# Interface swaps in a minibinder against a bacterial TIGR00299 family protein

The target was a TIGR00299 family protein from Bacteria, possibly a single domain of it.

Target sequence: MGKETVTILETSLDDLNPLFFENLFARLFQAGALDVTLTPLLMKKQRPGYKLTVLAKKEKTNNLIRTIFAETTTFGIRIREEKRIVLERRIRKIKTRYGEIRCKVGYYQEEVMSISPEYEDCKNTAAKLKIPLKVIYEEVKVIGAGKL

Starting binder sequence: SSEAEARRRAIRRARRIADEAARNVGIDPDLLILSSVRENPDEYIIDFVYYTPAGHPIKIQVFIPKEH

Every structure and outcome described here was computed by a predictive model, not measured.

## Helix 1 and the binder's strands

The first variant carried N24Y+I58D. In the starting binder, Asn24 on helix 1 hydrogen-bonded to target Tyr50, and Ile58 on strand 3 lay against target Phe25 and Phe29. Introduced together, the swaps produced a large loss in predicted binding and were discarded. The binder could not be placed reliably, but a charged aspartate facing two phenylalanines was a plausible cause, as was losing the asparagine's hydrogen bond.

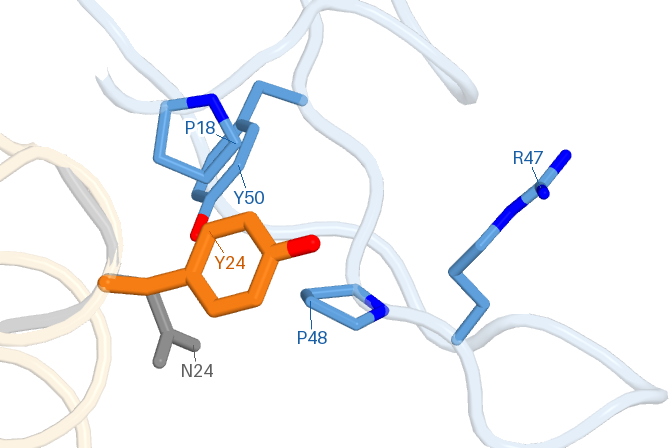
N24Y laid onto the starting pose, with the old side chain gray, the new one orange, and target Pro18, Arg47, Pro48 and Tyr50 blue. Dashes in these pictures mark polar contacts in a single prediction; the discussion ignores those that don't recur across predictions.

H56N+I58A shortened two strand 3 side chains: His56, which touched target Phe29, and Ile58, which touched that ring and target Phe25. With these swaps in, the design ended up a weaker binder in the prediction, and the starting design stayed ahead. No dependable complex emerged. The smaller residues may have left the target's aromatic patch poorly covered.

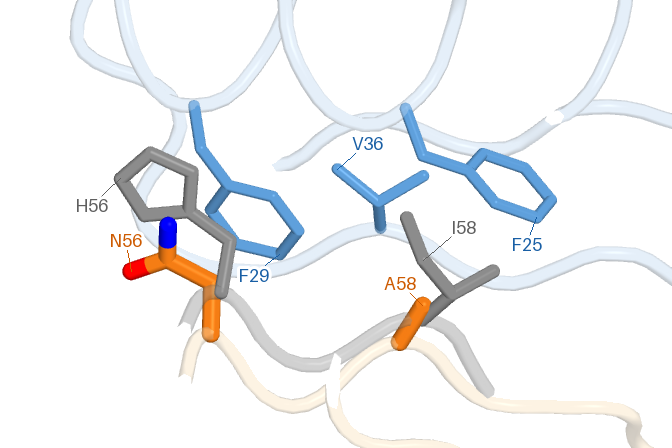
H56N and I58A beside target Phe25, Phe29 and Val36.

P57L+I60L put leucines in place of binder Pro57, which rested on target Phe29, and binder Ile60, which rested on target Pro40. The pair was judged a loss for predicted binding and was dropped. Its binding geometry was uncertain. Both positions remained nonpolar, so shape may have mattered: proline restrains the backbone, and isoleucine's beta-branching suits a strand.

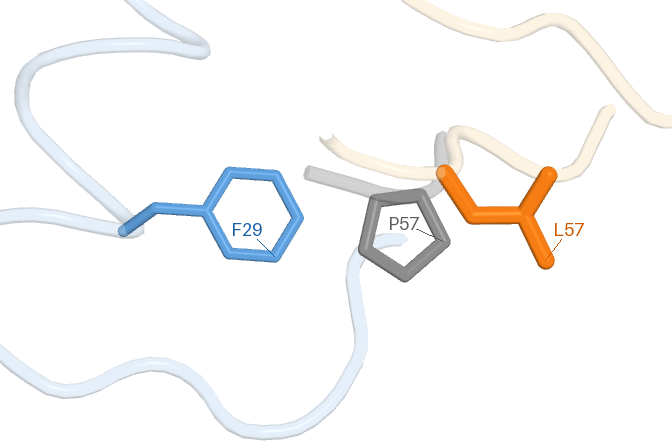
P57L next to target Phe29.

I33V+I60K trimmed Ile33 on binder strand 1, which contacted target Leu133 and Tyr137, and replaced the isoleucine over target Pro40. This variant's computed binding was far weaker than that of the starting design, which was retained. No trustworthy pose was obtained. A lysine at a nonpolar contact would be costly to strip of water, although the smaller valine could also have contributed.

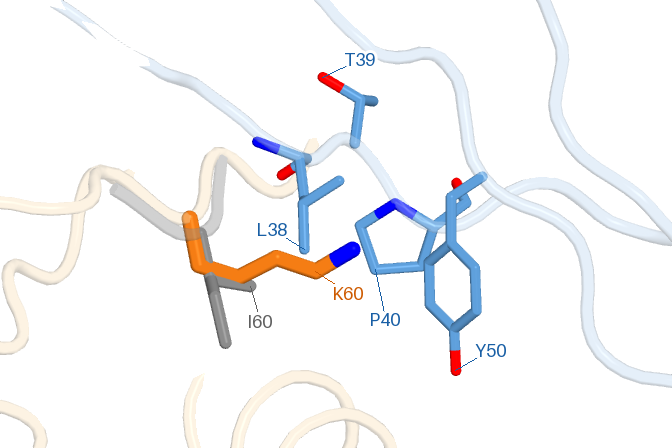
I60K overlaid on the starting pose, near target Leu38, Thr39, Pro40 and Tyr50.

A21M+I33D enlarged Ala21 on helix 1, which only grazed target Pro40 and Tyr50, and put a charge where binder Ile33 met target Leu133 and Tyr137. Adding these swaps was predicted to weaken binding, and neither was kept. Met21 did reach target Leu38, Pro40 and Tyr50, but Asp33 found no lasting partner. Binder Asn24 also lost its hydrogen bond to target Tyr50, and binder Tyr51 left target Tyr119. These losses apparently outweighed the methionine's added packing.

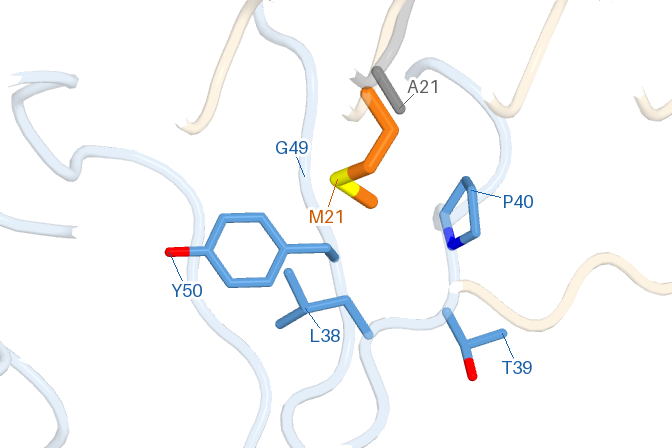
A21M among target Leu38, Pro40 and Tyr50.

I33L+Q61L exchanged the same isoleucine for its isomer and replaced Gln61 on strand 3, which touched target Thr37 and shared a backbone hydrogen bond with target Leu38. Introduced into the starting design, the pair produced a gain in predicted binding and gave the best design so far. Leu33 lay against target Lys134 and Tyr137, while Leu61 kept the backbone bond. Target Glu138 gained a contact with binder Leu34 and a salt bridge with binder Arg15, though that arginine also approached the like-charged target Lys134. A better fit along this target helix may explain the gain, but neither swap was tested alone.

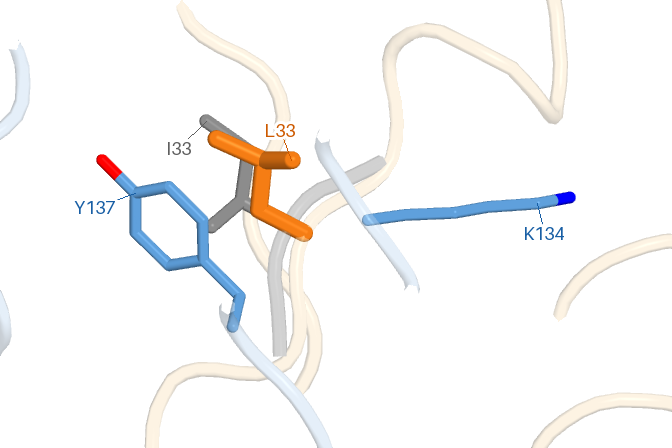
I33L with target Lys134 and Tyr137, the earlier binder laid onto the new pose.

## The strand pairing and its surroundings

L34Y+P57F placed aromatic rings at binder Leu34, then against target Glu138 and Lys141, and binder Pro57, then against target Phe29 and Asp35. With both swapped in, the modelled binder ended up much weaker and was set aside. Its position on the target was unresolved. The rings may have been too bulky, or the proline's backbone restraint may again have been missed.

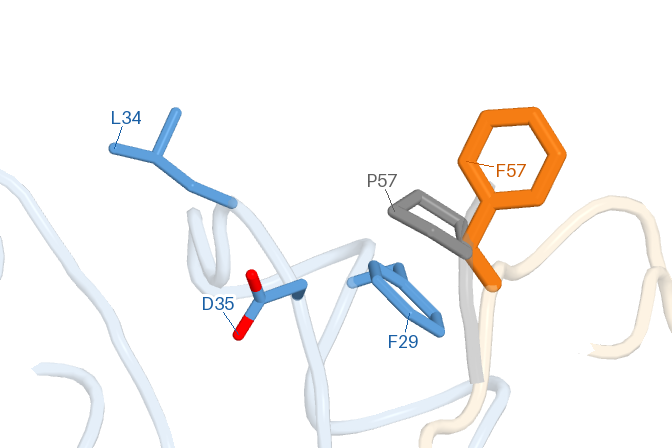
P57F superimposed on the earlier pose, beside target Phe29, Leu34 and Asp35.

I27V+L61I altered binder loop residue Ile27, which brushed target Phe25, and binder Leu61, backbone-bonded to target Leu38. The prediction made this a large loss for binding, and both swaps were rejected. Val27 had no persistent contact, whereas Ile61 kept the backbone bond and touched target Thr37. Binder Ile58 gained target Val36, and binder Pro57 lost target Asp35. These modest shifts did not explain so large a drop.

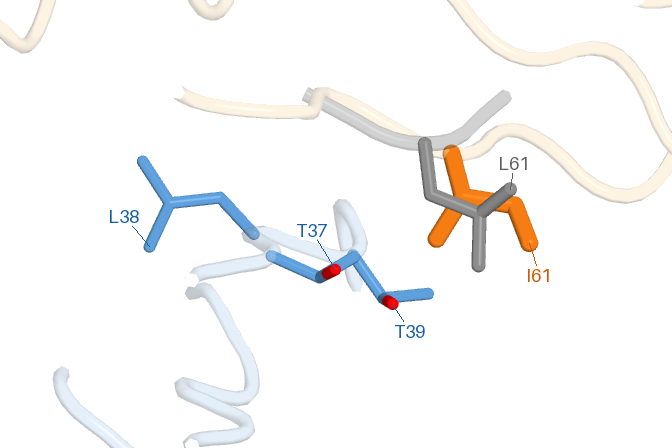
L61I alongside target Thr37, Leu38 and Thr39.

N24E+K59R changed binder Asn24, the partner of target Tyr50, and Lys59 on strand 3. The lysine formed a salt bridge with target Asp35, touched target Thr37 and paired through its backbone with target Val36 and Leu38. The variant's predicted binding was weaker than that of the best design so far, which stood. Both new residues reproduced the old contacts, but binder Arg15 lost its salt bridge to target Glu138 and binder Leu33 left target Lys134. The cost may therefore have arisen away from the swapped positions.

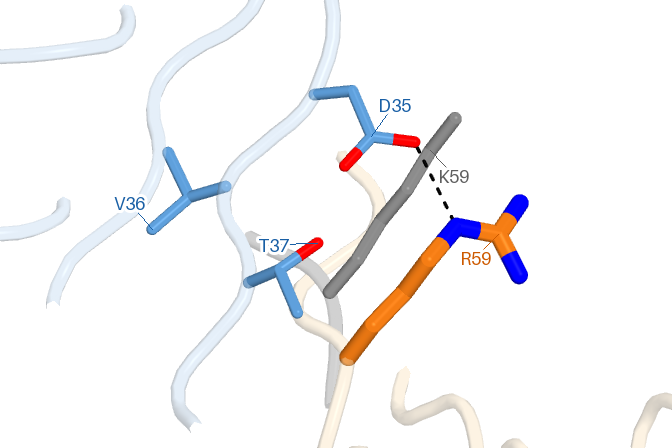
K59R opposite target Asp35, Val36 and Thr37.

P29Y+L61G replaced binder loop residue Pro29, in marginal contact with target Lys134, and removed the side chain of Leu61, the backbone partner of target Leu38. Adding them was expected to make binding far weaker, so they went no further. The model found no convincing arrangement. Glycine can still form backbone hydrogen bonds, but its flexibility may have loosened the strand, and losing proline may have loosened the loop.

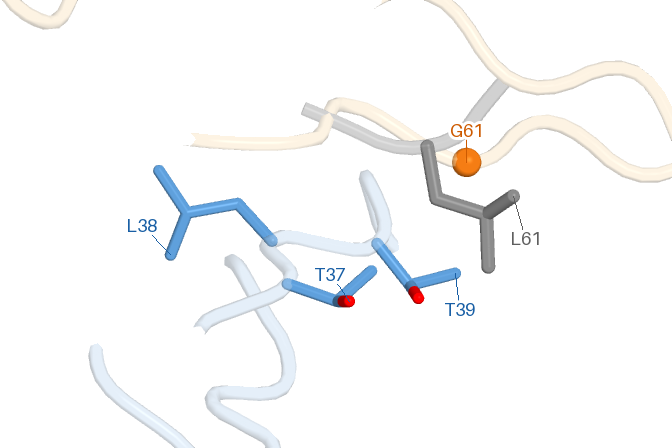
L61G across from target Thr37, Leu38 and Thr39.

Y51F+K59H removed the hydroxyl of Tyr51 on binder strand 2, by then without a stable target contact, and replaced the lysine bridging to target Asp35. Introduced into the best design so far, the swaps produced a gain in computed binding, and both were carried forward. Phe51 nestled against target Tyr119 and Tyr137. His59 touched target Asp35 and Thr37 and preserved the backbone pairing, while binder Leu61 also reached target Thr37. The salt bridge thus seemed dispensable. A less polar ring may have suited the target tyrosines, though the histidine could equally have helped.

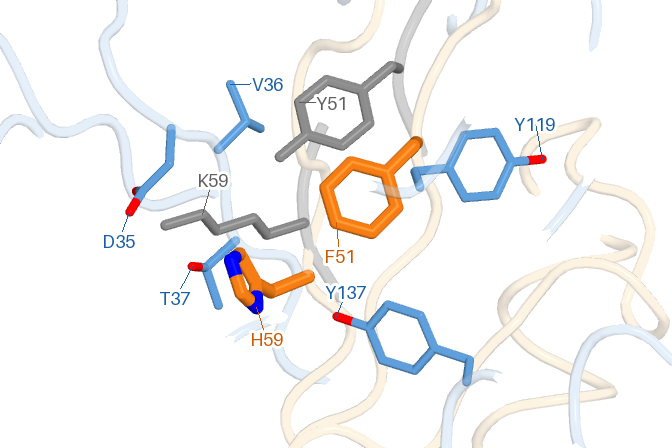
Y51F and K59H with target Asp35, Val36, Thr37, Tyr119 and Tyr137.

## The aromatic patches

F51I+I60T took away the binder ring facing target Tyr119 and Tyr137 and made binder position 60, over target Pro40, smaller and more polar. With these swaps the design ended up a weaker predicted binder and was not pursued. Ile51 held no contact, and binder Leu34 lost a backbone hydrogen bond to target Glu138, although Thr60 still touched target Pro40. Lost aromatic packing was a likely reason, without excluding a cost from threonine.

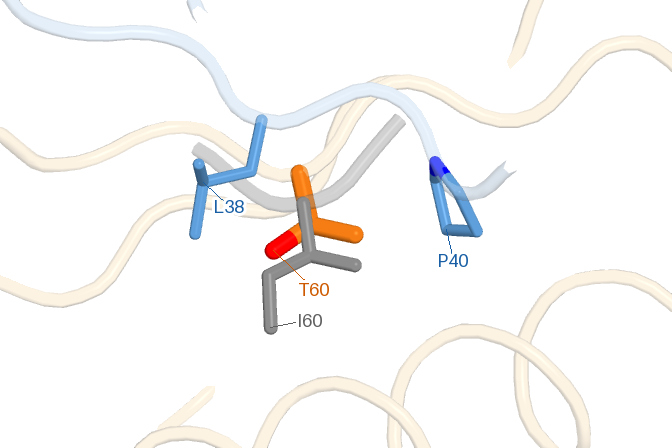
I60T near target Leu38 and Pro40.

L33Q+V49A changed binder Leu33, which now sat among target Tyr119, Leu133, Lys134 and Tyr137, and Val49 on strand 2, which skimmed target Tyr137. The pair counted as a loss for modelled binding and was dropped. Neither new residue engaged the target steadily, and target Glu138 lost both its salt bridge to binder Arg15 and its hydrogen bond to binder Leu34. As with aspartate earlier, a polar residue at position 33 seemed a poor match for this largely nonpolar site.

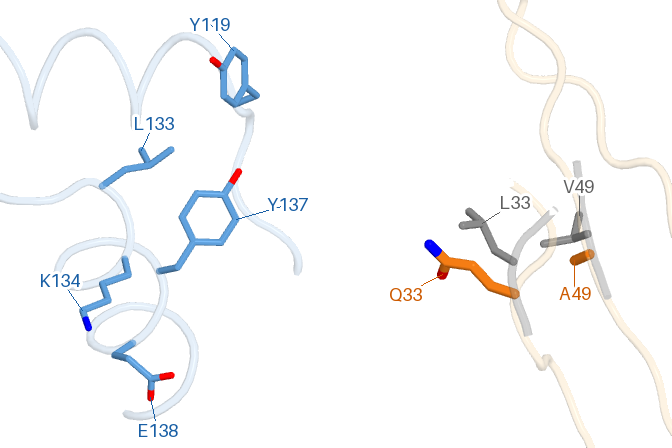
L33Q and V49A facing target Tyr119, Leu133, Lys134, Tyr137 and Glu138.

I58K+L61N put a positive charge where binder Ile58 met target Phe25 and Phe29, and an amide where binder Leu61 met target Thr37 and Leu38. Binding of this variant was predicted to be far weaker than that of the best design so far, which was unchanged. No contacts could be assigned with confidence. Lysine probably suited the phenylalanines no better than aspartate had, and asparagine tends to favor turns over strands.

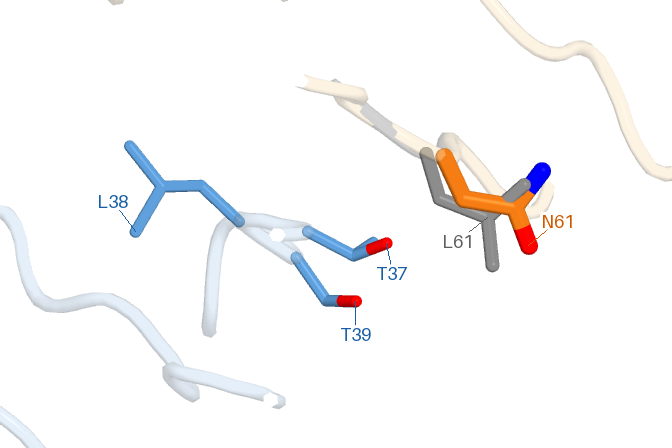
L61N laid onto the earlier pose, by target Thr37, Leu38 and Thr39.

I58D+I60V again replaced the isoleucine on target Phe25 and Phe29 with aspartate, this time also shortening the one on target Pro40. Adding the pair made computed binding much weaker, and it was discarded. The complex was again ill defined. Valine was the milder change, so the charge at position 58 was the likelier cause.

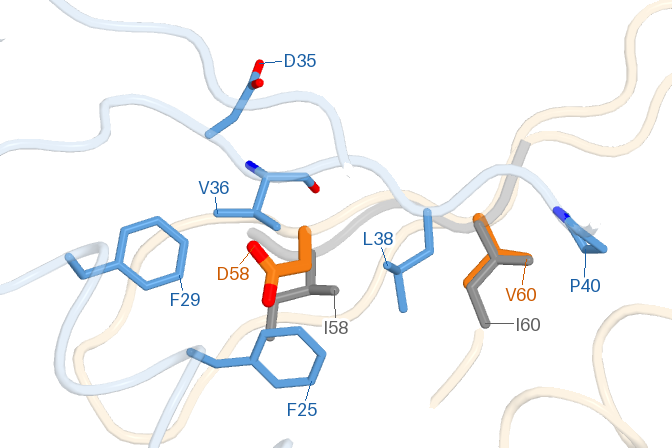
I58D and I60V overlaid on the earlier pose, with target Phe25, Phe29, Val36, Leu38 and Pro40.

## The loop, strand 1 and the interface rim

L32E+I58A charged binder loop residue Leu32, which lightly touched target Lys134, and cut back binder Ile58 at target Phe25 and Phe29. Introduced into the best design so far, the swaps produced a large predicted loss in binding and were not retained. There was no reliable pose to inspect. Poorer coverage of the phenylalanines would fit both I58A variants, and the glutamate may have added its own penalty.

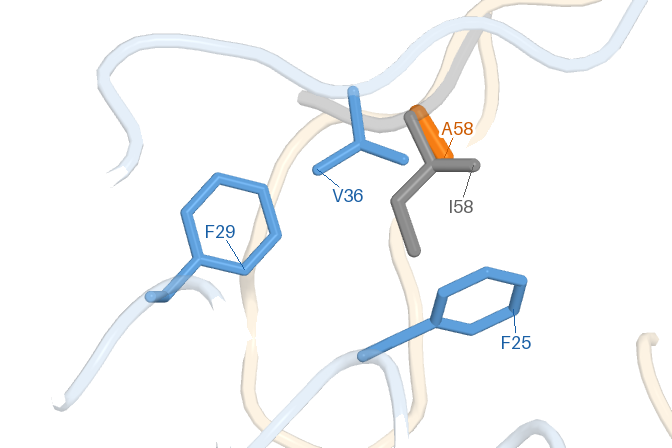
I58A superimposed on the earlier pose, against target Phe25, Phe29 and Val36.

E20L+L32D changed Glu20 on helix 1, which had no regular target partner, and the same loop leucine near target Lys134. With these swapped in, the binder ended up weaker in the model and was set aside. Neither new residue held onto the target. Binder Ile27 and Thr52 gained target Phe25, and binder Leu31 gained target Leu133, but binder Ala21 left target Tyr50 and binder Arg15 lost its salt bridge to target Glu138. The binder appeared to have shifted unfavorably, without the aspartate pairing with the target lysine.

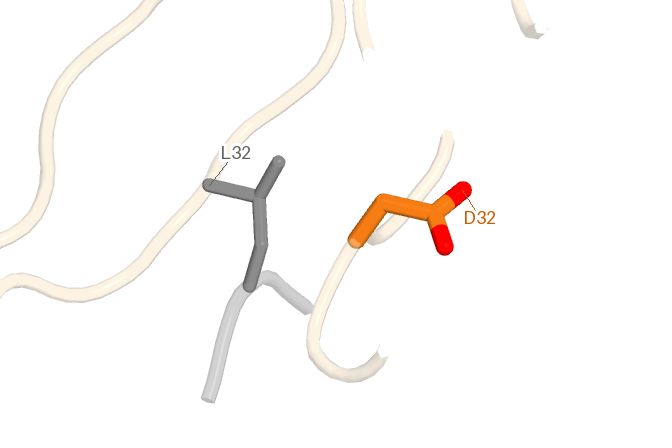
L32D, with no target residue close enough to be drawn.

S35E+F63H replaced Ser35 on strand 1, which scarcely reached target Lys141, and Phe63 on strand 3, which leaned on target Thr39. The pair was judged a gain for predicted binding and was kept. Glu35 formed a salt bridge and a backbone hydrogen bond with target Lys141, plus hydrogen bonds to target Ser116 and Tyr137. His63 only brushed target Thr39 and Leu42. The longer, acidic side chain reaching this polar cluster was the likelier source of the gain, although no variant isolated it.

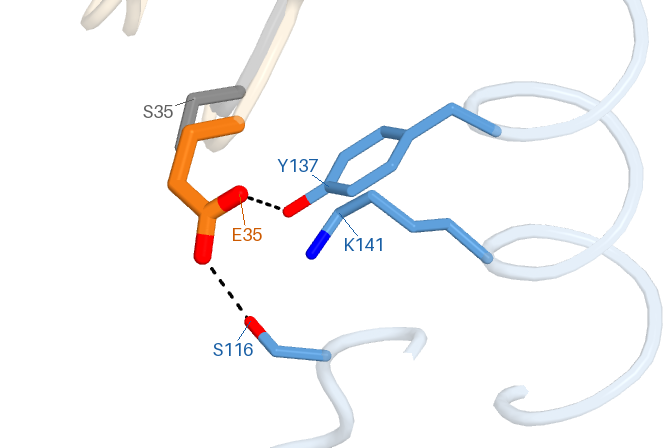
S35E with target Ser116, Tyr137 and Lys141.

## The whole interface

The best design overall carried I33L+S35E+Y51F+K59H+Q61L+F63H. It was predicted to bind far better than the starting design, with a confidently modelled interface.

Final binder sequence: SSEAEARRRAIRRARRIADEAARNVGIDPDLLLLESVRENPDEYIIDFVYFTPAGHPIHILVHIPKEH

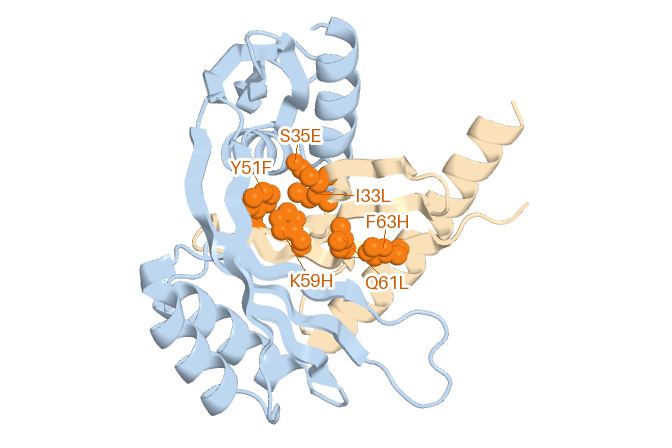
The final complex, with the target pale blue, the binder pale orange and side chains that differ from the start as orange spheres.

The predictions favored a binder whose strand 3 paired with the backbone of target Val36 and Leu38 through positions 57, 59 and 61. Along that strand, they favored Ile58 against target Phe25 and Phe29, Ile60 over target Pro40, proline at 57, and His59 and Leu61 beside target Thr37. Helix 1 added nonpolar contacts from Ile17, Ala21 and Val25, and a hydrogen bond from Asn24 to target Tyr50.

At the patch around target Tyr119 and Tyr137, the preferred designs had leucine at binder position 33 and phenylalanine at 51. Complementary charges bordered this patch, with binder Glu35 meeting target Lys141 and binder Arg15 meeting target Glu138.

The predictions disfavored variants with charged or very small residues at binder position 58, polar ones at 33 or 60, acids at 32, bulky replacements for Pro57, or glycine or asparagine at 61. Even variants exchanging leucine and isoleucine at 60 or 61 fared worse, so hydrophobicity alone appeared insufficient. Because all swaps came in pairs, each single-position preference remains an inference.